Side-chain replacements in a minibinder against a Rhodoferax DUF4398 protein

The target is a DUF4398 domain-containing protein from Rhodoferax.

Target sequence: MTFKILTGLILTLAQLAATAQTAEPSAQVLDVGAERARITQERAASEVTYAASERVCYSRFAVSDCLSDARKVKRQTTDELRRQELVLNDLERQAKAVEALKRIEANIAAQQEQLEKSAAPETRP

Starting binder sequence: GSSPGSGKLVRFTFRHRGRRVTEYVNLDALNAPRPFIRRAIRILERIRRLARGSMTPQQRRESRKYYRRFRRALRRANQ

Structure prediction before any mutation:
């Protein structure tokens, strides 16, 4: 009985590890809004991780060095997340610039069509 | 009209000098003016350079696929 329970627990742990592999690098097509939500969630997770590390540090002799290392890890994580956020902001600015250029192109095409109608209207039955 | 600026991205996550790094390729740039196409190409070249040895075969195929697509789009834009 206890052996079967341990075997089942091991399988569930393997499934959790496989679920952790879903964070493995992916090239799938993504939405910017979903990426912003992920960044927000990972920021919150980094705060939880730091708080846990901080509690551990206060049980050690070299508390200051322990806290310094924990802050460095958190800083590395949050700096990368900020970089990703800035890239997403730039992508949105680029998208707006492309949209504006398409509108200008459409206006020019409409003006050309209007000039053609004014220059030589055809009314054949 | 309806914009392809819906924010369609491809994300590449890899390790560089022991740190997890994420890069984005903007797929809307395939139908954008030349400067946006060139920016996407530069990002793909940077991914290849920084992710050397840490990419899975699938990531390498995807990176190469988009690189060829953007190079083709650039040639078309130069006509």
């Amino acid at each position: 009985m206890t052996f079967k329970i341990l075997t089942g627990l091991i399988l569930t742990l393997a499934q959790l590890a496989a679920t952790a592999q879903t964070a493995e690098p992916s090239a799938q097509v993504l939405d910017v809004g979903a990426e912003r939500a992920r960044i927000t969630q990972e920021r919150a997770a980094s705060e939880v991780t730091y708080a846990a590390s901080e509690r551990v540090c206060y049980s050690r002799f070299a508390v200051s060095d322990c806290l310094s290392d924990a802050r460095k890890v958190k800083r590395q994580t949050t700096d990368e997340l900020r970089r990703q956020e800035l890239v997403l902001n730039d992508l949105e600015r680029q998208a707006k610039a492309v949209e504006a250029l398409k509108r200008i192109e459409a206006n020019i095409a409409a003006q050309q069509e209007q000039l053609e109608k004014s220059a030589a209207p055809e009314t054949r039955p | 009209g309806s914009s392809p600026g819906s924010g369609k991205l491809v994300r590449f996550t890899f390790r560089h000098r022991g740190r997890r790094v994420t890069e984005y390729v903007n797929l809307d740039a395939l139908n954008a003016p030349r400067p946006f196409i060139r920016r996407a190409i530069r990002i793909l070249e940077r991914i290849r350079r920084l992710a050397r040895g840490s990419m899975t075969p699938q990531q390498r195929r995807e990176s190469r696929k988009y690189y060829r697509r953007f190079r083709r789009a650039l040639r078309r834009a130069n006509q």

All structures and binding effects described here are computed predictions rather than measurements.

1. The first round makes the replacement V10L in the binder's first strand, where valine rests against target A27. The variant is predicted to bind much more tightly and becomes the parent, the best design so far, on which further replacements are made and judged. L10 contacts target Q28, and binder R11 and T13 gain backbone hydrogen bonds to target Q28 and S26. Leucine probably helps the two strands pair over a longer stretch.

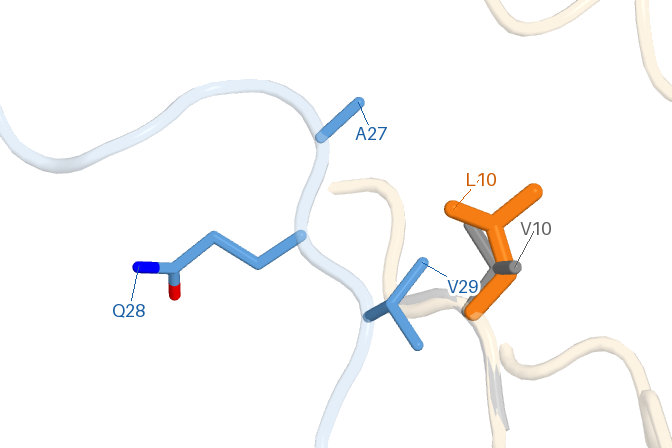
V10L beside target A27, Q28 and V29, with the old side chain gray, the new one orange and target residues blue. Throughout, dashed lines are the polar contacts of just the one model drawn; the text goes by what most predictions agree on, which may be fewer bonds.

2. Q59M alters a glutamine in the binder's third helix that lies against target S26 and hydrogen-bonds to its backbone. Predicted affinity is essentially unchanged, and the parent stays. Methionine contacts target P25 and S26, so added nonpolar contact may offset the lost hydrogen bond.

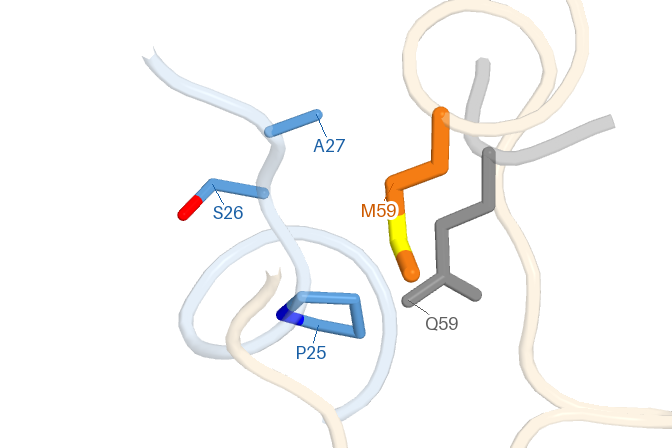
Q59M with target P25, S26 and A27.

3. Q58K replaces the neighboring glutamine, which hydrogen-bonds to the backbone of target A27. The replacement is computed to be unfavorable and is dropped. Lysine only grazes target P25, and binder Y24 loses its hydrogen bond to target Q84. The shorter, neutral amide seems better suited to meeting the target backbone here.

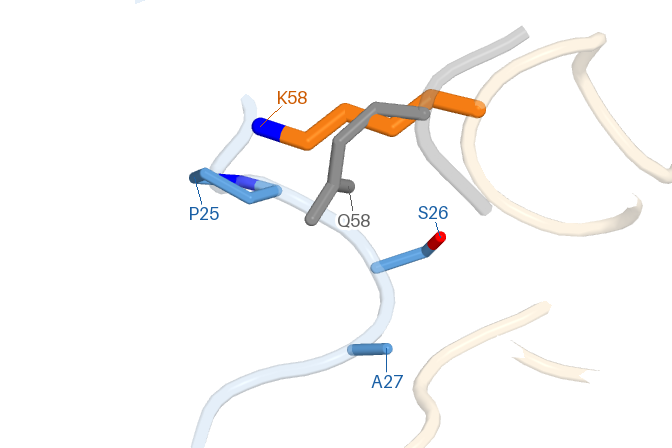
Q58K with target P25, S26 and A27.

4. T22K and R39T are made together. Binder T22, in the second strand, contacts target Q84 and has a backbone hydrogen bond with R83, while binder R39, in the second helix, forms a salt bridge with target D90 and touches Q94. The pair is predicted to destabilize the complex severely and is discarded. No reliable binding arrangement emerges. Lysine near target R83 could cause crowding or repulsion, but the two effects cannot be separated.

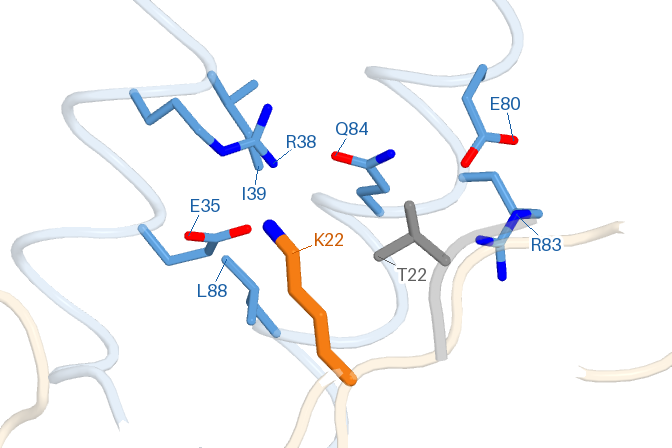
T22K superimposed on the parent's pose, near target E80, R83 and Q84.

5. L10M and R11V change adjacent residues of the first strand. L10 touches target Q28; R11 hydrogen-bonds to Q28, lies against target L30 and forms a salt bridge with E35, close to the like-charged target R38. The predicted effect is strongly negative, so the parent stands. The binder shifts, neither new residue holds a steady contact, and binder G7 loses its backbone bond to target V32. Strand pairing appears disturbed, although neither replacement can be blamed individually.

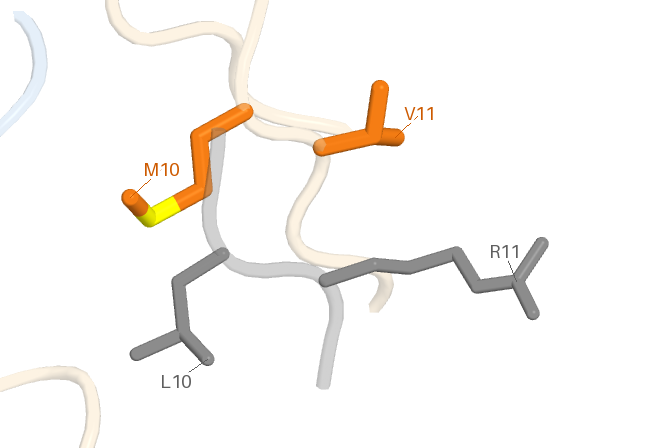
L10M and R11V, with the parent binder superimposed on the variant's pose.

6. R11W alone puts tryptophan in place of the arginine that meets target Q28, L30 and E35. It is expected to reduce affinity sharply and is not kept. The variant cannot be placed on the target with confidence. The broad, rigid ring may fit poorly where a flexible arginine is accommodated.

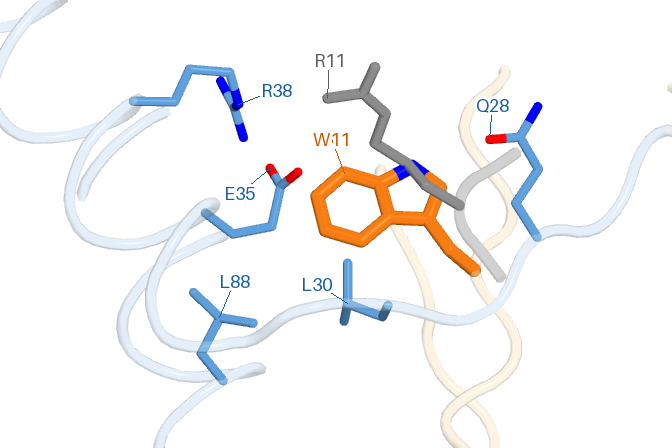
R11W with target Q28, L30, E35 and R38.

7. T13V is combined with Q59M. In the parent, both T13 in the first strand and Q59 hydrogen-bond to the backbone of target S26. This variant is predicted to bind more tightly, and both replacements enter the parent. V13 preserves the backbone bond, while M59 lies across target P25, S26 and A27. Since Q59M alone is neutral, the gain probably depends on V13, by itself or with methionine. Valine's preference for strands may steady the pairing.

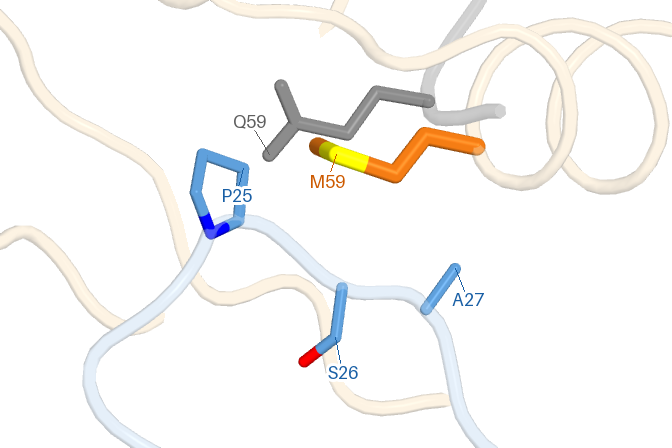
Q59M beside target P25, S26 and A27.

8. R11V and R39I remove the binder arginines that form salt bridges with target E35 and D90, respectively. The computed effect is about neutral, and neither is adopted. V11 keeps the backbone bond to target Q28 and still touches L30 and E35, whereas I39 has no lasting contact. Both salt bridges thus appear dispensable in this setting, and valine at position 11 is not always disruptive.

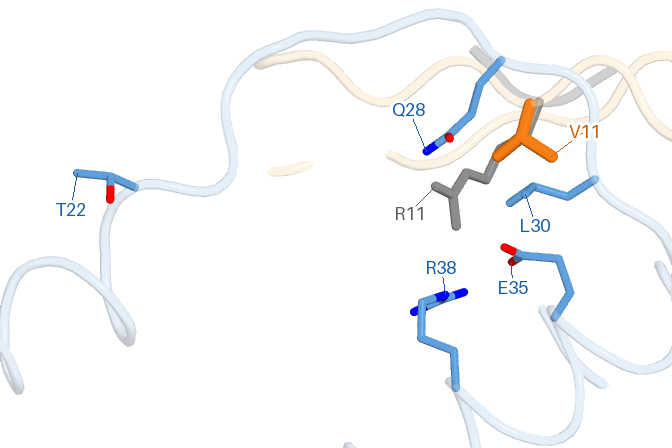
R11V with target Q28, L30, E35 and R38.

9. V13R and E62L replace the valine paired with target S26 and a third-helix glutamate resting on target A27. Together they are computed to be highly unfavorable, and the parent is retained. With no dependable model of the complex, contacts cannot explain the result. A long, charged side chain at position 13 might unsettle the strand, but losing the glutamate could also matter.

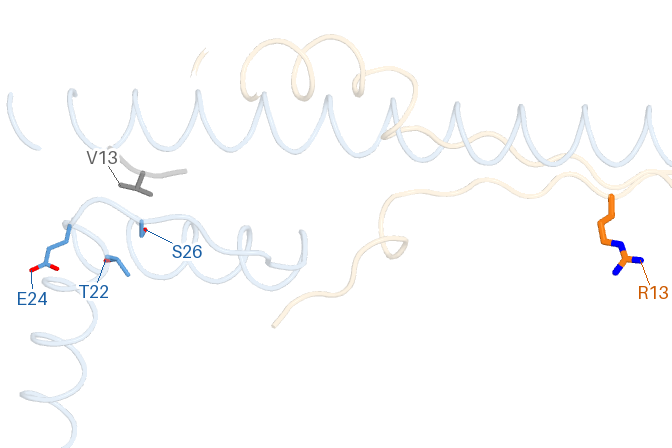
V13R superimposed on the parent's pose, near target T22, E24 and S26.

10. G7L and L27V alter a loop glycine, bonded through its backbone to target V32, and a first-helix leucine that touches target V29. The pair is expected to enhance affinity and is carried forward. L7 keeps the backbone bond and adds contacts with target V32, E92 and A95, while V27 has no steady partner. Binder L9 and F36 also gain contacts with target E35 and A97, respectively. Leucine plausibly fills space that glycine leaves empty, though neither replacement is tested alone.

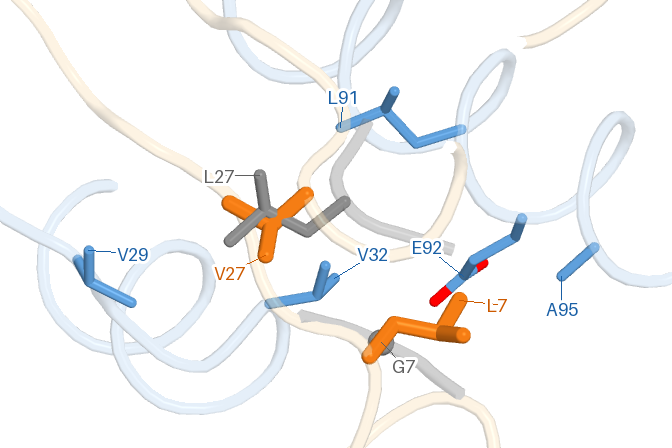
G7L and L27V with target V29, V32, E92 and A95.

11. N31W enlarges a first-helix residue that only brushes target K102. Predicted binding hardly changes, and the parent keeps its asparagine. Tryptophan finds no consistent contact, suggesting that this position is too peripheral for the ring to help.

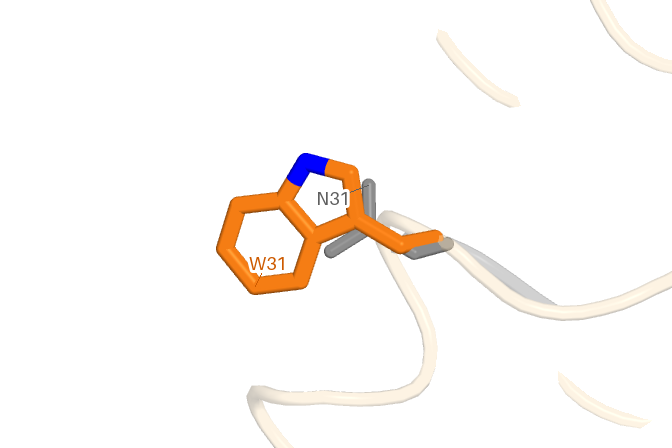
N31W in the binder.

12. L7Y puts an aromatic ring in place of the loop leucine lying against target V32, E92 and A95. The variant is predicted to bind far more weakly, so L7 stays. Tyrosine touches the same residues, but binder L9 loses contact with target E35, binder F36 with target A97, and binder Y24 no longer hydrogen-bonds to target R38. Accommodating the larger side chain may loosen the interface elsewhere.

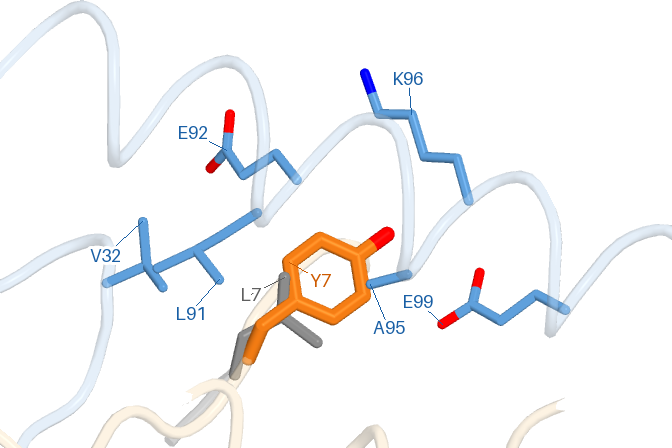
L7Y with target V32, L91, E92 and A95.

13. G5D and P33I change two binder loops. G5 skims target D31, V32 and G33, and P33 sits against target V98. The pair is predicted to destabilize the complex greatly and is set aside. No bound arrangement is modeled with confidence. Aspartate might repel target D31, or removing proline might loosen its loop; either could contribute.

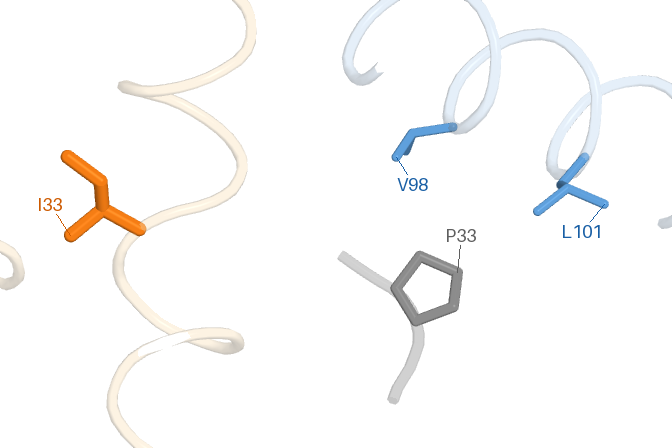
P33I superimposed on the parent's pose, near target V98 and L101.

14. V13D and Q58E make acidic two binder residues that hydrogen-bond to the target backbone, at S26 and A27 respectively. The predicted effect is strongly negative, and neither is kept. Both positions lose steady contact with the target. Aspartate is poorly suited to strands, and glutamate cannot donate a hydrogen bond as glutamine does, so both may help release this end of the interface.

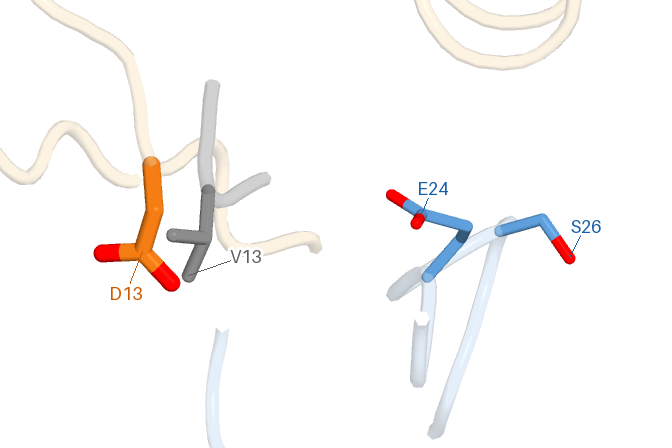
V13D with target E24 and S26.

15. L10F and R20F introduce two phenylalanines. Binder L10 contacts target A27 and Q28, while R20, in the second strand, scarcely reaches target T22 and A23. The combination is expected to reduce affinity greatly, leaving the parent in place. F10 additionally reaches target V29 and F20 remains marginal, but binder R11 loses a hydrogen bond to target Q28, and both L9 and R11 lose packing against target E35. The ring at position 10 may displace its neighbors, although R20F could share responsibility.

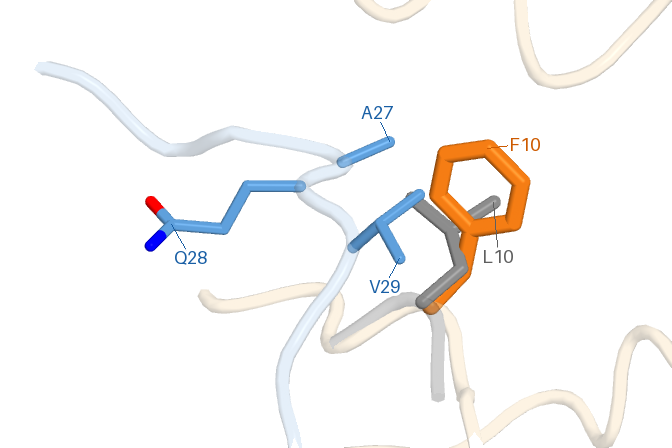
L10F with target A27, Q28 and V29.

16. T22I replaces the binder threonine that touches target Q84 and shares a backbone hydrogen bond with target R83. It is computed to be unfavorable and is dropped. Isoleucine makes only glancing contact with both, and the bond disappears. A small polar side chain seems to suit this polar patch better than a larger hydrophobic one.

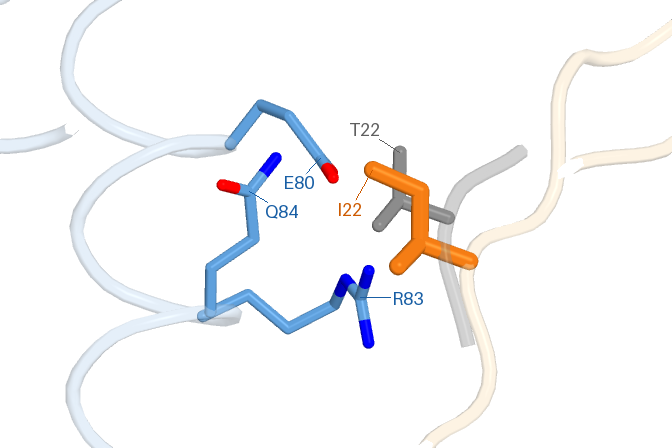
Binder T22I with target E80, R83 and Q84.

The best design overall is the parent from round 10, which carries G7L, V10L, T13V, L27V and Q59M. It is predicted to bind much more tightly than the starting design.

Final binder sequence: GSSPGSLKLLRFVFRHRGRRVTEYVNVDALNAPRPFIRRAIRILERIRRLARGSMTPQMRRESRKYYRRFRRALRRANQ

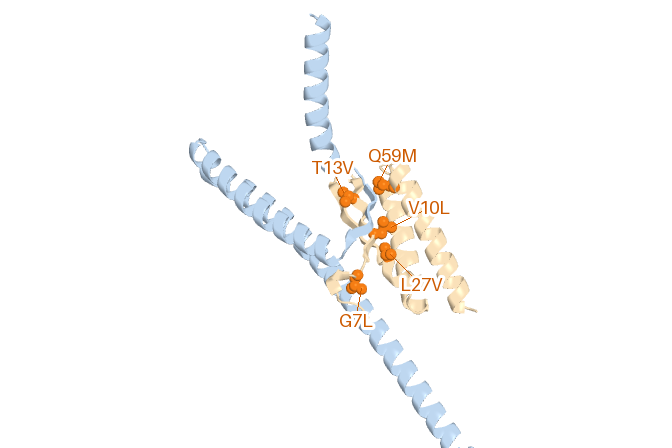
The final complex, with the target pale blue, the binder pale orange and side chains that differ from the start as orange spheres.

The predictions favor a binder whose first strand and preceding loop pair with the target backbone from S26 to V32, using binder positions 7, 9, 11 and 13. Moderately sized aliphatic side chains suit this stretch: leucine at 10 has the clearest support, followed by leucine at 7 and valine at 13. Position 11 accepts arginine or, in one combination, valine. Neutral polar residues are favored at binder Q58, beside target A27, and binder T22, beside target R83 and Q84. Binder Y24 and F36 supply aromatic contacts along the target helix from Q84 to V98, although neither is varied.

The predictions argue against tyrosine at binder position 7, tryptophan at 11, isoleucine at 22 and lysine at 58. Charged residues at 13 and methionine or phenylalanine at 10 also look risky, on the evidence of paired replacements only. Overall, continuous backbone pairing and well-fitted side chains appear to matter more to predicted affinity than added bulk or the salt bridges to target E35 and D90.